The starting design was a 63-residue minibinder with two helices, set against the transcription and mRNA export factor SUS1 from Dikarya.

Target sequence: MSTNNSTQQQDELDQIKSKIQDNLISSGNYDIINKQLKLQLYESGWYDKVSQIASRELMDHQQEVNSSNSNSSNSNKKNELTFDQLFAFVKPKAEELVPNEVKQDILNRITKYLDDIIQ

Starting binder sequence: VSNLSRSQRRRLIREAGGEFLSRAKKVVAGLIFVYLRRRLLESKGEEVSDEDDEAAFRAYLAA

Co-folded model of the target and the binder:
Amino acid sequence: MSTNNSTQQQDELDQIKSKIQDNLISSGNYDIINKQLKLQLYESGWYDKVSQIASRELMDHQQEVNSSNSNSSNSNKKNELTFDQLFAFVKPKAEELVPNEVKQDILNRITKYLDDIIQ
Amino acid sequence: VSNLSRSQRRRLIREAGGEFLSRAKKVVAGLIFVYLRRRLLESKGEEVSDEDDEAAFRAYLAA
């Protein structure tokens, strides 16, 4: 063990880790991997499923306003969902729909890049 | 160039990979944000270009 250097060695590892993360961003490799993520989500049908969730929530909200809530009279300011409400509803469902194959491909790409630069 | 031990190397890869996966969750949230933003603007009759989507995406990630 590096006796009196434990803290210094941990600081060196933290600096290397931070530098790797900065390099991913500055080299454009982070952008490349993120564009690949976007493409794979699109090709997997993920955007179509997210569209279905959003459209269904918009439709369900309109039906609730129209049919049952005459007693919710003060909701007439806008009977439409706000962006924030729609986003808060859709986000967790869409995140769960990300295919595991996409997650694994992205992790593999990150791991390969890290194997190349840490050596 | 690297002089790391094998266990240090595995640890760095695992930790940096985990950090990237955490950032990838924000990327997914940004894609949802941009998609919903486009849907709402188009429902109001506004046209949204790919450049507008990219700018909104980068702004979301920077926040």

The structures and outcomes described here were computed, and none was verified by measurement.

The binder's first helix supplied nearly the whole interface. At one end, its Arg9 and Glu15 formed salt bridges with target Asp115 and Lys17. Further along, binder Phe20 lay among target Tyr30, Ile33, Ile106 and Ile110, while binder Val28, Leu31 and Ile32 gathered around target Trp46. The far end covered target Phe83 and Phe87, and Tyr60 of the binder's second helix also reached Phe87. Each step mutated the working design, meaning the best binder so far.

The first step combined Leu31 to Met, Ile32 to Tyr and Phe33 to Ala, which was predicted to disfavor binding strongly. The original side chains had covered target Trp46, Phe83 and Phe87, among others. The variant could not be placed reliably, so a disrupted fit against these aromatic rings was only a plausible cause, with no single mutation to blame.

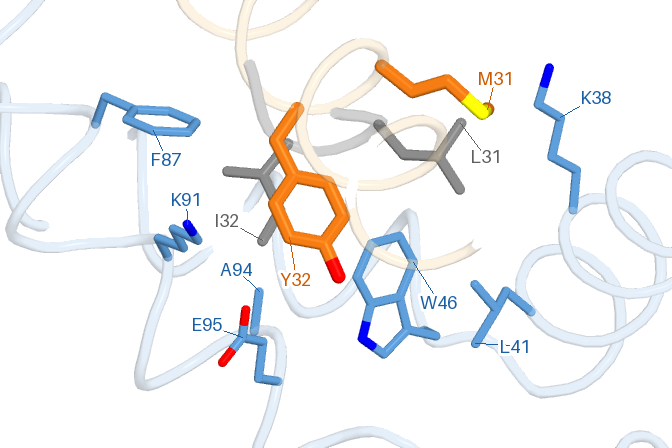
Ile32 to Tyr and Leu31 to Met near target Trp46 and Phe87, with old side chains gray, new ones orange and target residues blue. In every panel, a dashed line is a polar contact in that particular model; the text follows the consensus of the predictions, so the two can differ.

With Val1 to Ile, Arg9 to Ala and Tyr35 to Phe, predicted binding came out weaker than for the working design. No dependable pose emerged. Alanine could not have kept the salt bridge to target Asp115, nor phenylalanine the hydrogen bond to target Ser51, but their separate costs were unknown.

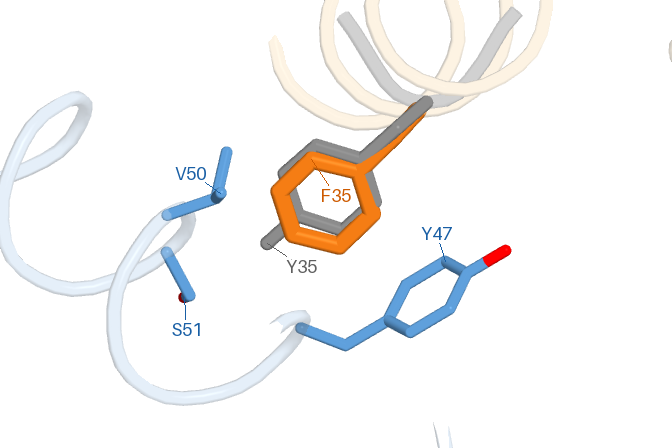
Tyr35 to Phe beside target Tyr47, Val50 and Ser51.

Phe20 to Val brought essentially no computed change from the working design, which was retained. Valine still met target Tyr30 and Ile110 but fell short of Ile33 and Ile106. A smaller hydrophobic group apparently sufficed in this patch.

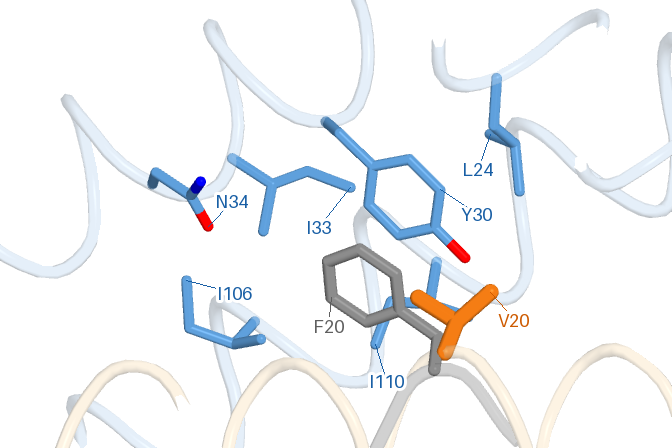
Phe20 to Val among target Tyr30, Ile33, Ile106 and Ile110.

Tyr60 to Ile, in the second helix, was predicted to disfavor binding. Tyrosine had rested against target Phe87, and the variant had no trustworthy placement. A short, branched side chain may have been a poor substitute for that ring contact.

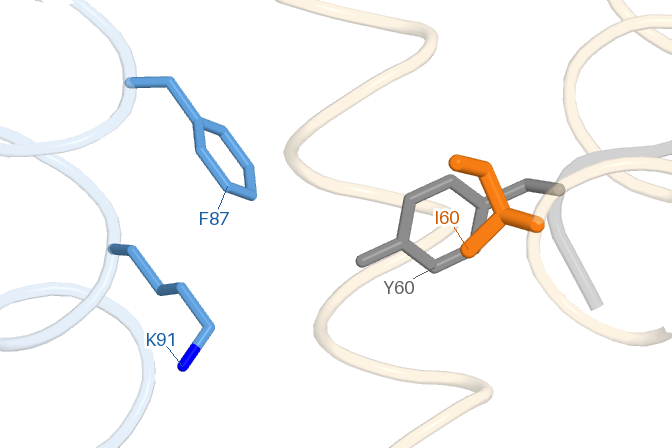
Tyr60 to Ile near target Phe87 and Lys91.

With Tyr35 to Ala, modelled binding came out far stronger, and the mutation entered the working design. Tyrosine had contacted target Val50 and hydrogen-bonded to Ser51, whereas alanine sat against target Tyr47. Binder Leu36 and Arg39 now reached target Ala54, and binder Glu54 formed a salt bridge with target Lys38, although binder Phe33 left target Phe87. Removing the bulky ring probably let the helix settle better, outweighing the lost hydrogen bond.

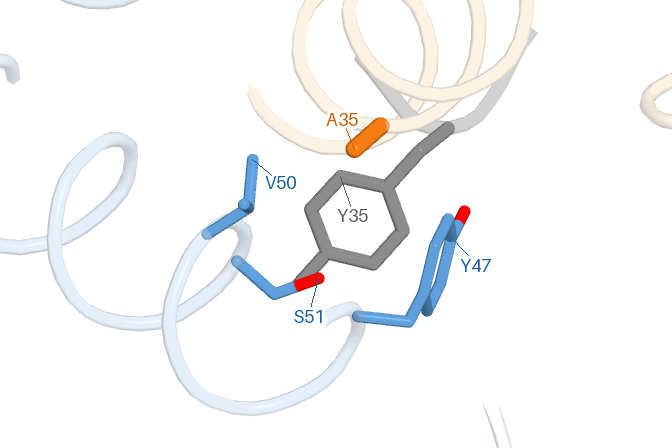
Tyr35 to Ala beside target Tyr47, Val50 and Ser51.

Leu31 to Tyr was a large predicted regression from the working design. Leucine had fitted among target Lys38, Trp46 and Tyr47. Tyrosine lost the Tyr47 contact, and binder Glu54 and Phe57 both parted from target Lys38. The larger ring seemed to suit this space poorly, disturbing the second helix as well.

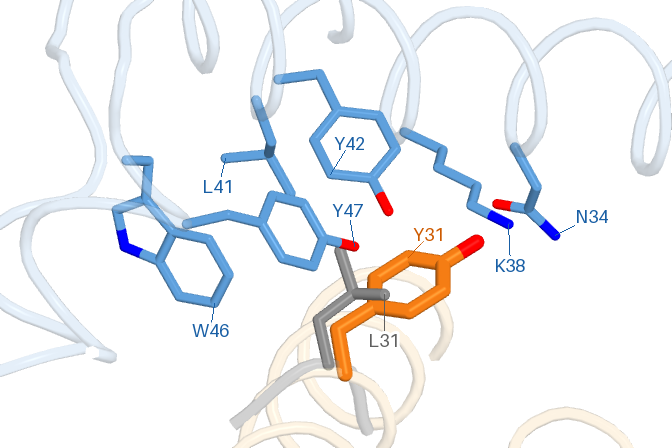
Leu31 to Tyr among target Lys38, Trp46 and Tyr47.

Together, Leu12 to Val, Arg39 to Gly and Glu54 to Ser disfavored binding in the prediction. Valine no longer reached target Leu13, glycine gave up the hydrogen bond to target Ser55, and serine lost the salt bridge to target Lys38. New contacts with target Phe83 and Phe87 apparently did not compensate. Glycine may also have loosened the helix.

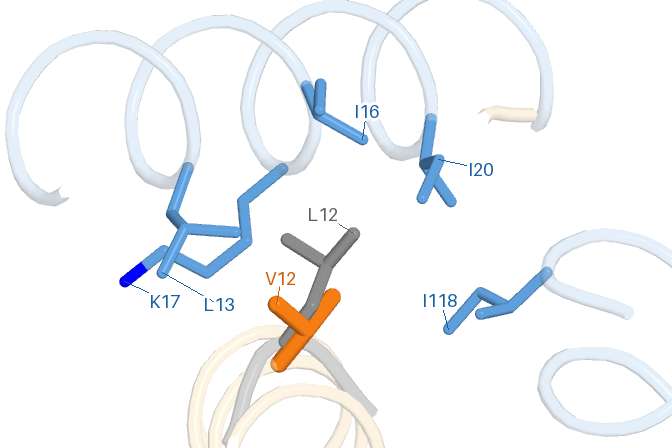
Leu12 to Val near target Leu13, Lys17 and Ile118.

With Ala24 to Glu, computed binding came out far weaker. Alanine, midway along the first helix, had only grazed target Asn34 and Leu37. Glutamate pressed against Leu37, and binder Arg9 lost its hydrogen bond to the backbone of target Asp115. The likely cost was placing a charge against a hydrophobic surface, where it would shed water without gaining a partner.

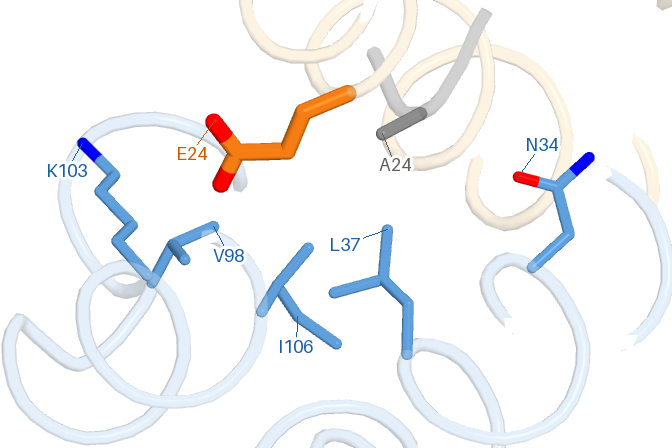
Ala24 to Glu near target Asn34 and Leu37.

Gln8 to Phe amounted to no predicted change and was not kept. Glutamine already touched target Leu13, and the ring added target Ile16. Extra hydrophobic contact at this end of the helix seemed to be worth little.

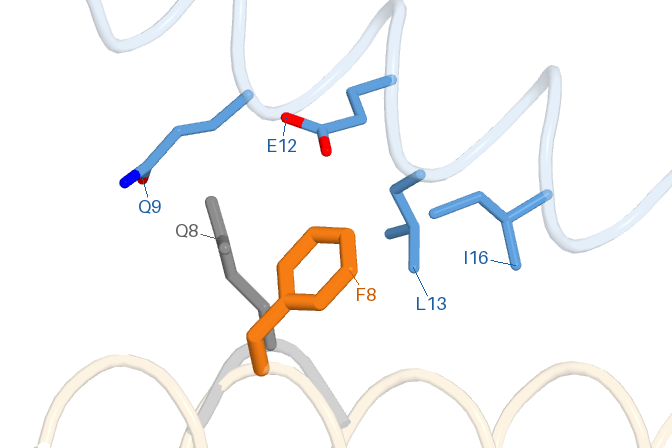
Gln8 to Phe beside target Leu13 and Ile16.

The next step joined Glu19 to Ser, Arg23 to Phe and Tyr60 to Leu, and was predicted to disfavor binding. Serine gained a hydrogen bond to target Gln21, and phenylalanine kept target Tyr30 while adding Asn34. However, leucine lost tyrosine's faint contact with target Phe87, and binder Arg9 lost its hydrogen bond to the target Asp115 backbone. These mixed changes did not clearly explain the result.

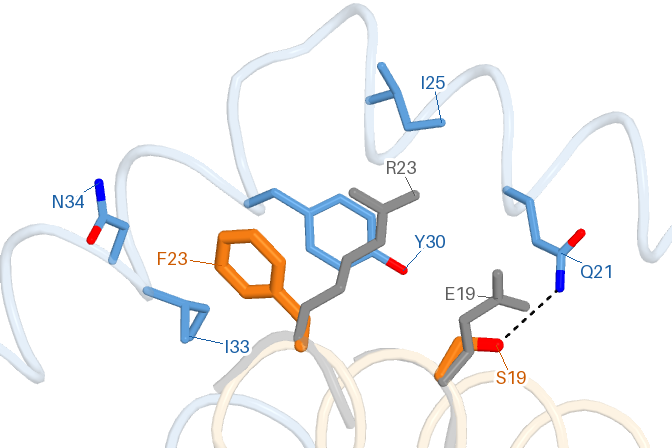
Arg23 to Phe and Glu19 to Ser near target Gln21, Tyr30 and Asn34.

With Val28 to Phe, Phe33 to Ile and Ala35 to Tyr, expected binding came out far weaker. The replaced residues had touched target Trp46, Phe83 and Tyr47, respectively, and the variant's position was uncertain. Restoring tyrosine reversed an earlier gain, and a ring at binder position 28 may have crowded Trp46, but the effects could not be separated.

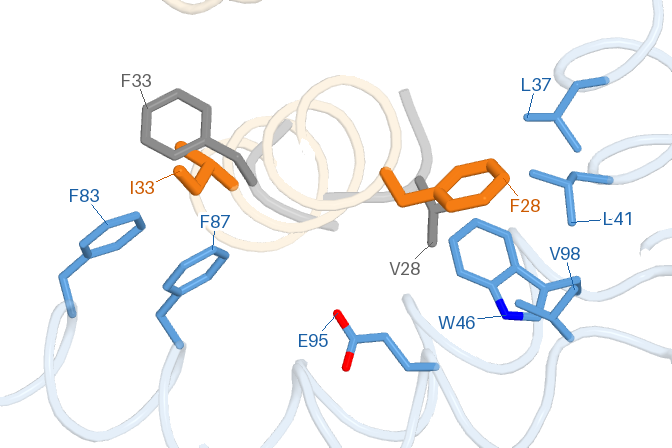
Val28 to Phe and Phe33 to Ile, laid onto the earlier design's pose, near target Trp46, Phe83 and Phe87.

Leu40 to Tyr was a predicted improvement on the working design and was carried forward. Leucine had met only target Phe83, while tyrosine spanned Thr82, Phe83 and Leu86. Binder Phe33 and Arg37 regained target Phe87 and Phe83, respectively, though binder Phe57 left target Lys38. This end of the interface appeared to have room for a broad aromatic face.

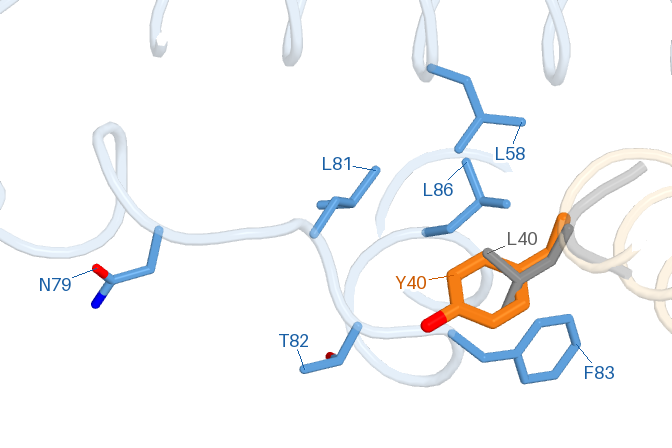
Leu40 to Tyr near target Thr82, Phe83 and Leu86.

Arg11 to Phe, Val27 to Ser and Arg37 to Phe together strongly disfavored modelled binding. The new rings touched target Leu13 and Phe83, but serine kept little of valine's contact with target Asn34 and Leu37. Binder Arg9 also lost its salt bridge and hydrogen bond to target Asp115. Reduced hydrophobic cover over Leu37 was one plausible contributor.

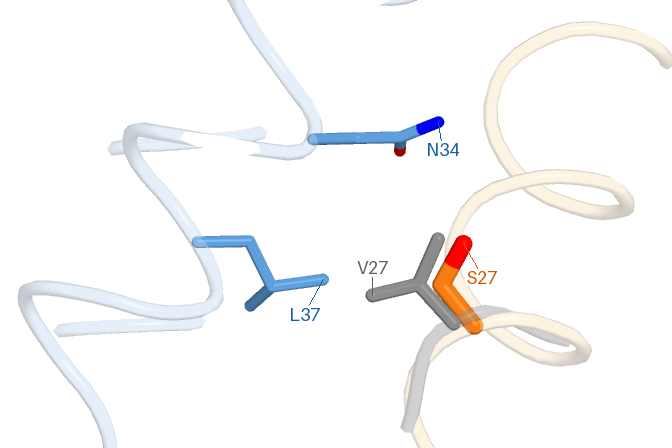
Val27 to Ser beside target Asn34 and Leu37.

With Arg37 to Lys, predicted binding came out about equal, and arginine stayed. Both residues lay against target Phe83. Each offers a long hydrocarbon stem and a positive tip, which probably made them interchangeable here.

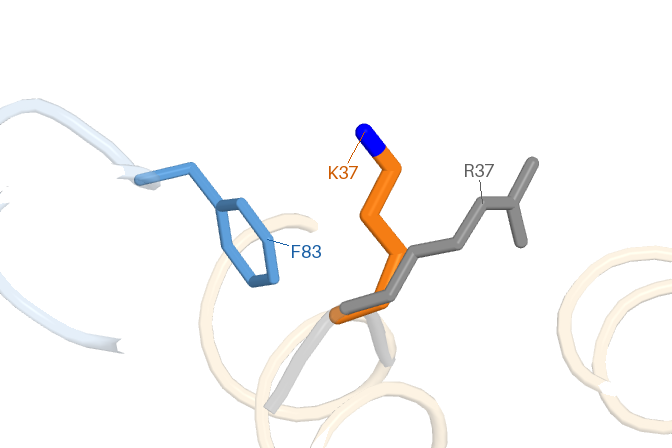
Arg37 to Lys beside target Phe83.

Ala16 to Leu, Val27 to Ile and Leu36 to Ala gave a computed improvement, and all three entered the working design. Binder Leu16 extended beyond target Leu114 to Lys17, Ile20 and Gln21, while binder Ile27 kept valine's partners. Binder Ala36 retained target Phe83 and Leu86 but gave up Ala54, Phe87 and Val90, as binder Ile32 picked up target Val50 and Val90. Filling space at one site while trimming bulk at another may have seated the helix better, though the credit belonged to the set.

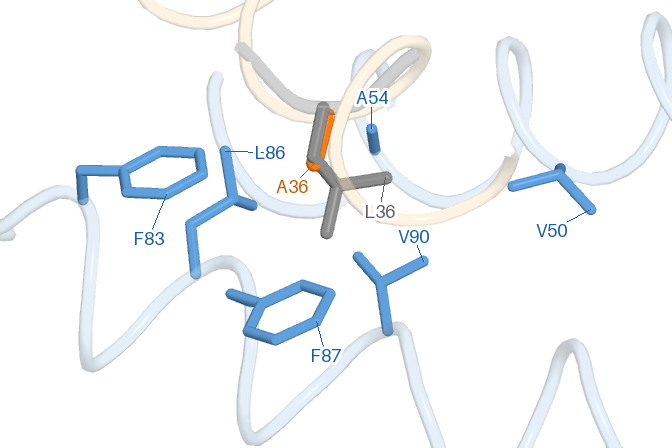
Leu36 to Ala among target Ala54, Phe83, Leu86, Phe87 and Val90.

Glu19 to Met had a neutral predicted influence on binding and was left out. Glutamate had merely brushed target Gln21 and Tyr30, whereas methionine lay against both. As at binder position 8, fuller contact brought no evident benefit.

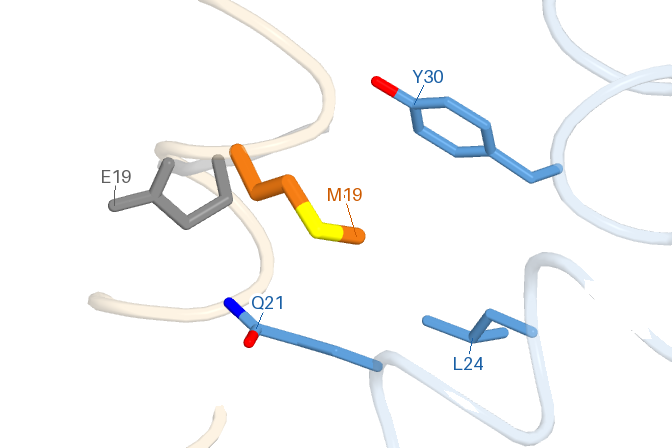
Glu19 to Met near target Gln21, Leu24 and Tyr30.

With Val1 to Met, Leu16 to Lys and Phe57 to Leu, modelled binding came out about level with the working design, which stood. Methionine made no lasting contact, and leucine only skimmed target Lys38. Lysine lost target Gln21 but kept Lys17, Ile20 and Leu114, perhaps because its hydrocarbon stem could stand in for leucine.

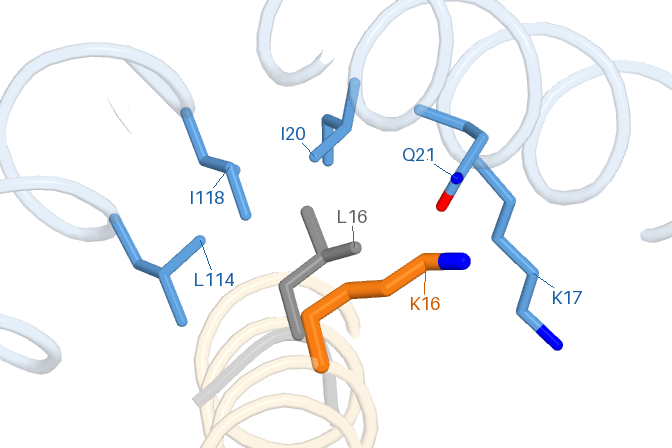
Leu16 to Lys among target Lys17, Ile20, Gln21 and Leu114.

Arg11 to Glu, Val34 to Lys and Phe57 to Tyr produced a predicted regression. Lysine gained a hydrogen bond to target Tyr42, but binder positions 11 and 57 let go of target Leu13 and Lys38. Binder Leu31 also lost target Lys38 and Tyr47, and binder Ile32 lost target Val50. The new polar contact may have come at the expense of central packing.

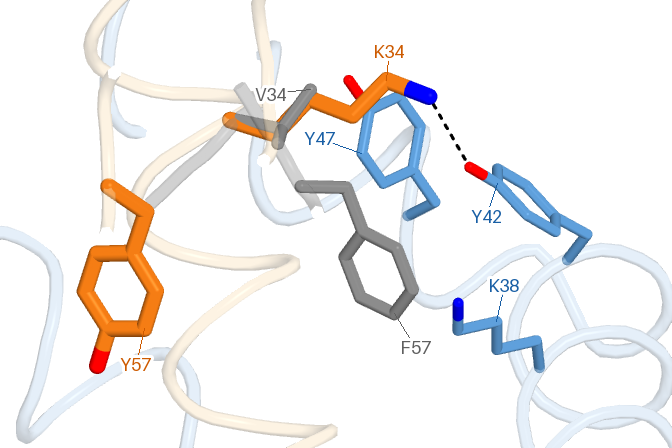
Val34 to Lys and Phe57 to Tyr near target Lys38, Tyr42 and Tyr47.

Gln8 to Phe, now made in the updated working design, was predicted to have a neutral influence and was not adopted. The ring again added target Ile16 to the existing Leu13 contact, reinforcing the impression of a tolerant position.

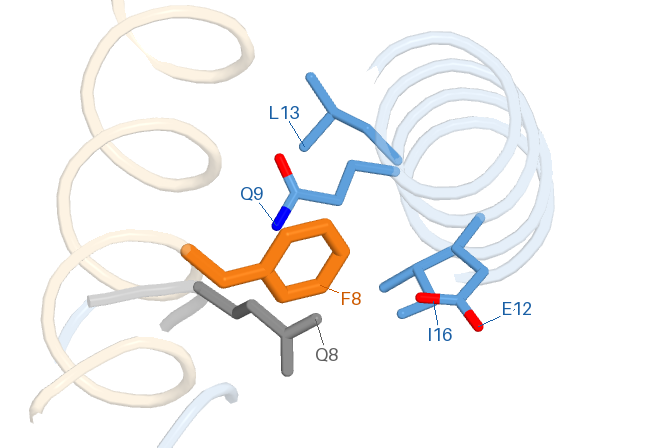
Gln8 to Phe near target Gln9, Glu12, Leu13 and Ile16.

The best design overall carried Ala16 to Leu, Val27 to Ile, Tyr35 to Ala, Leu36 to Ala and Leu40 to Tyr. It ranked far above the start in predicted binding, with a confidently modelled interface.

Final binder sequence: VSNLSRSQRRRLIRELGGEFLSRAKKIVAGLIFVAARRRYLESKGEEVSDEDDEAAFRAYLAA

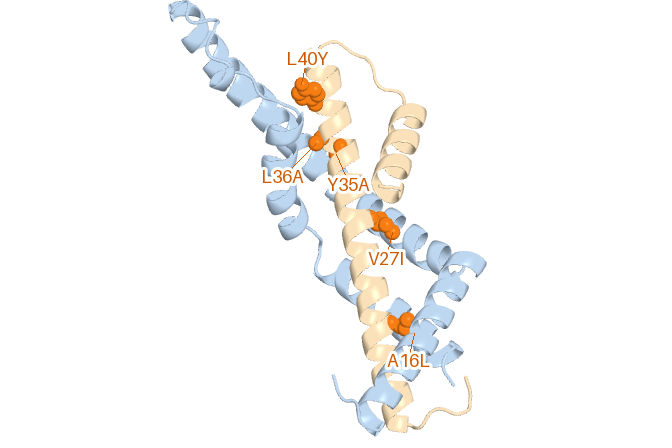
The whole final complex, with the target pale blue, the binder pale orange and side chains that differ from the start as orange spheres.

Against this target, the predictions favored a long helix with a hydrophobic face of well-matched side-chain sizes. Binder Val28, Leu31 and Ile32 carried the center around target Trp46, while binder Phe33 and an aromatic Tyr40 covered the patch around target Phe83. Between them, a small residue at binder position 35 gave the clearest single gain. Leu16, Ile27 and Ala36 were favored as a group, and position 20 accepted either phenylalanine or valine. Polar contacts flanked this face, pairing binder Arg9, Glu15 and Arg39 with target Asp115, Lys17 and Ser55.

The predictions argued against tyrosine at binder positions 31 and 35, glutamate at 24 and, in the starting design, isoleucine at 60. Less directly, they disfavored combinations that made position 27 polar, put rings at 28 or 32, or removed Arg9 or Arg39. Added hydrophobic contact at positions 8 and 19 offered no expected advantage.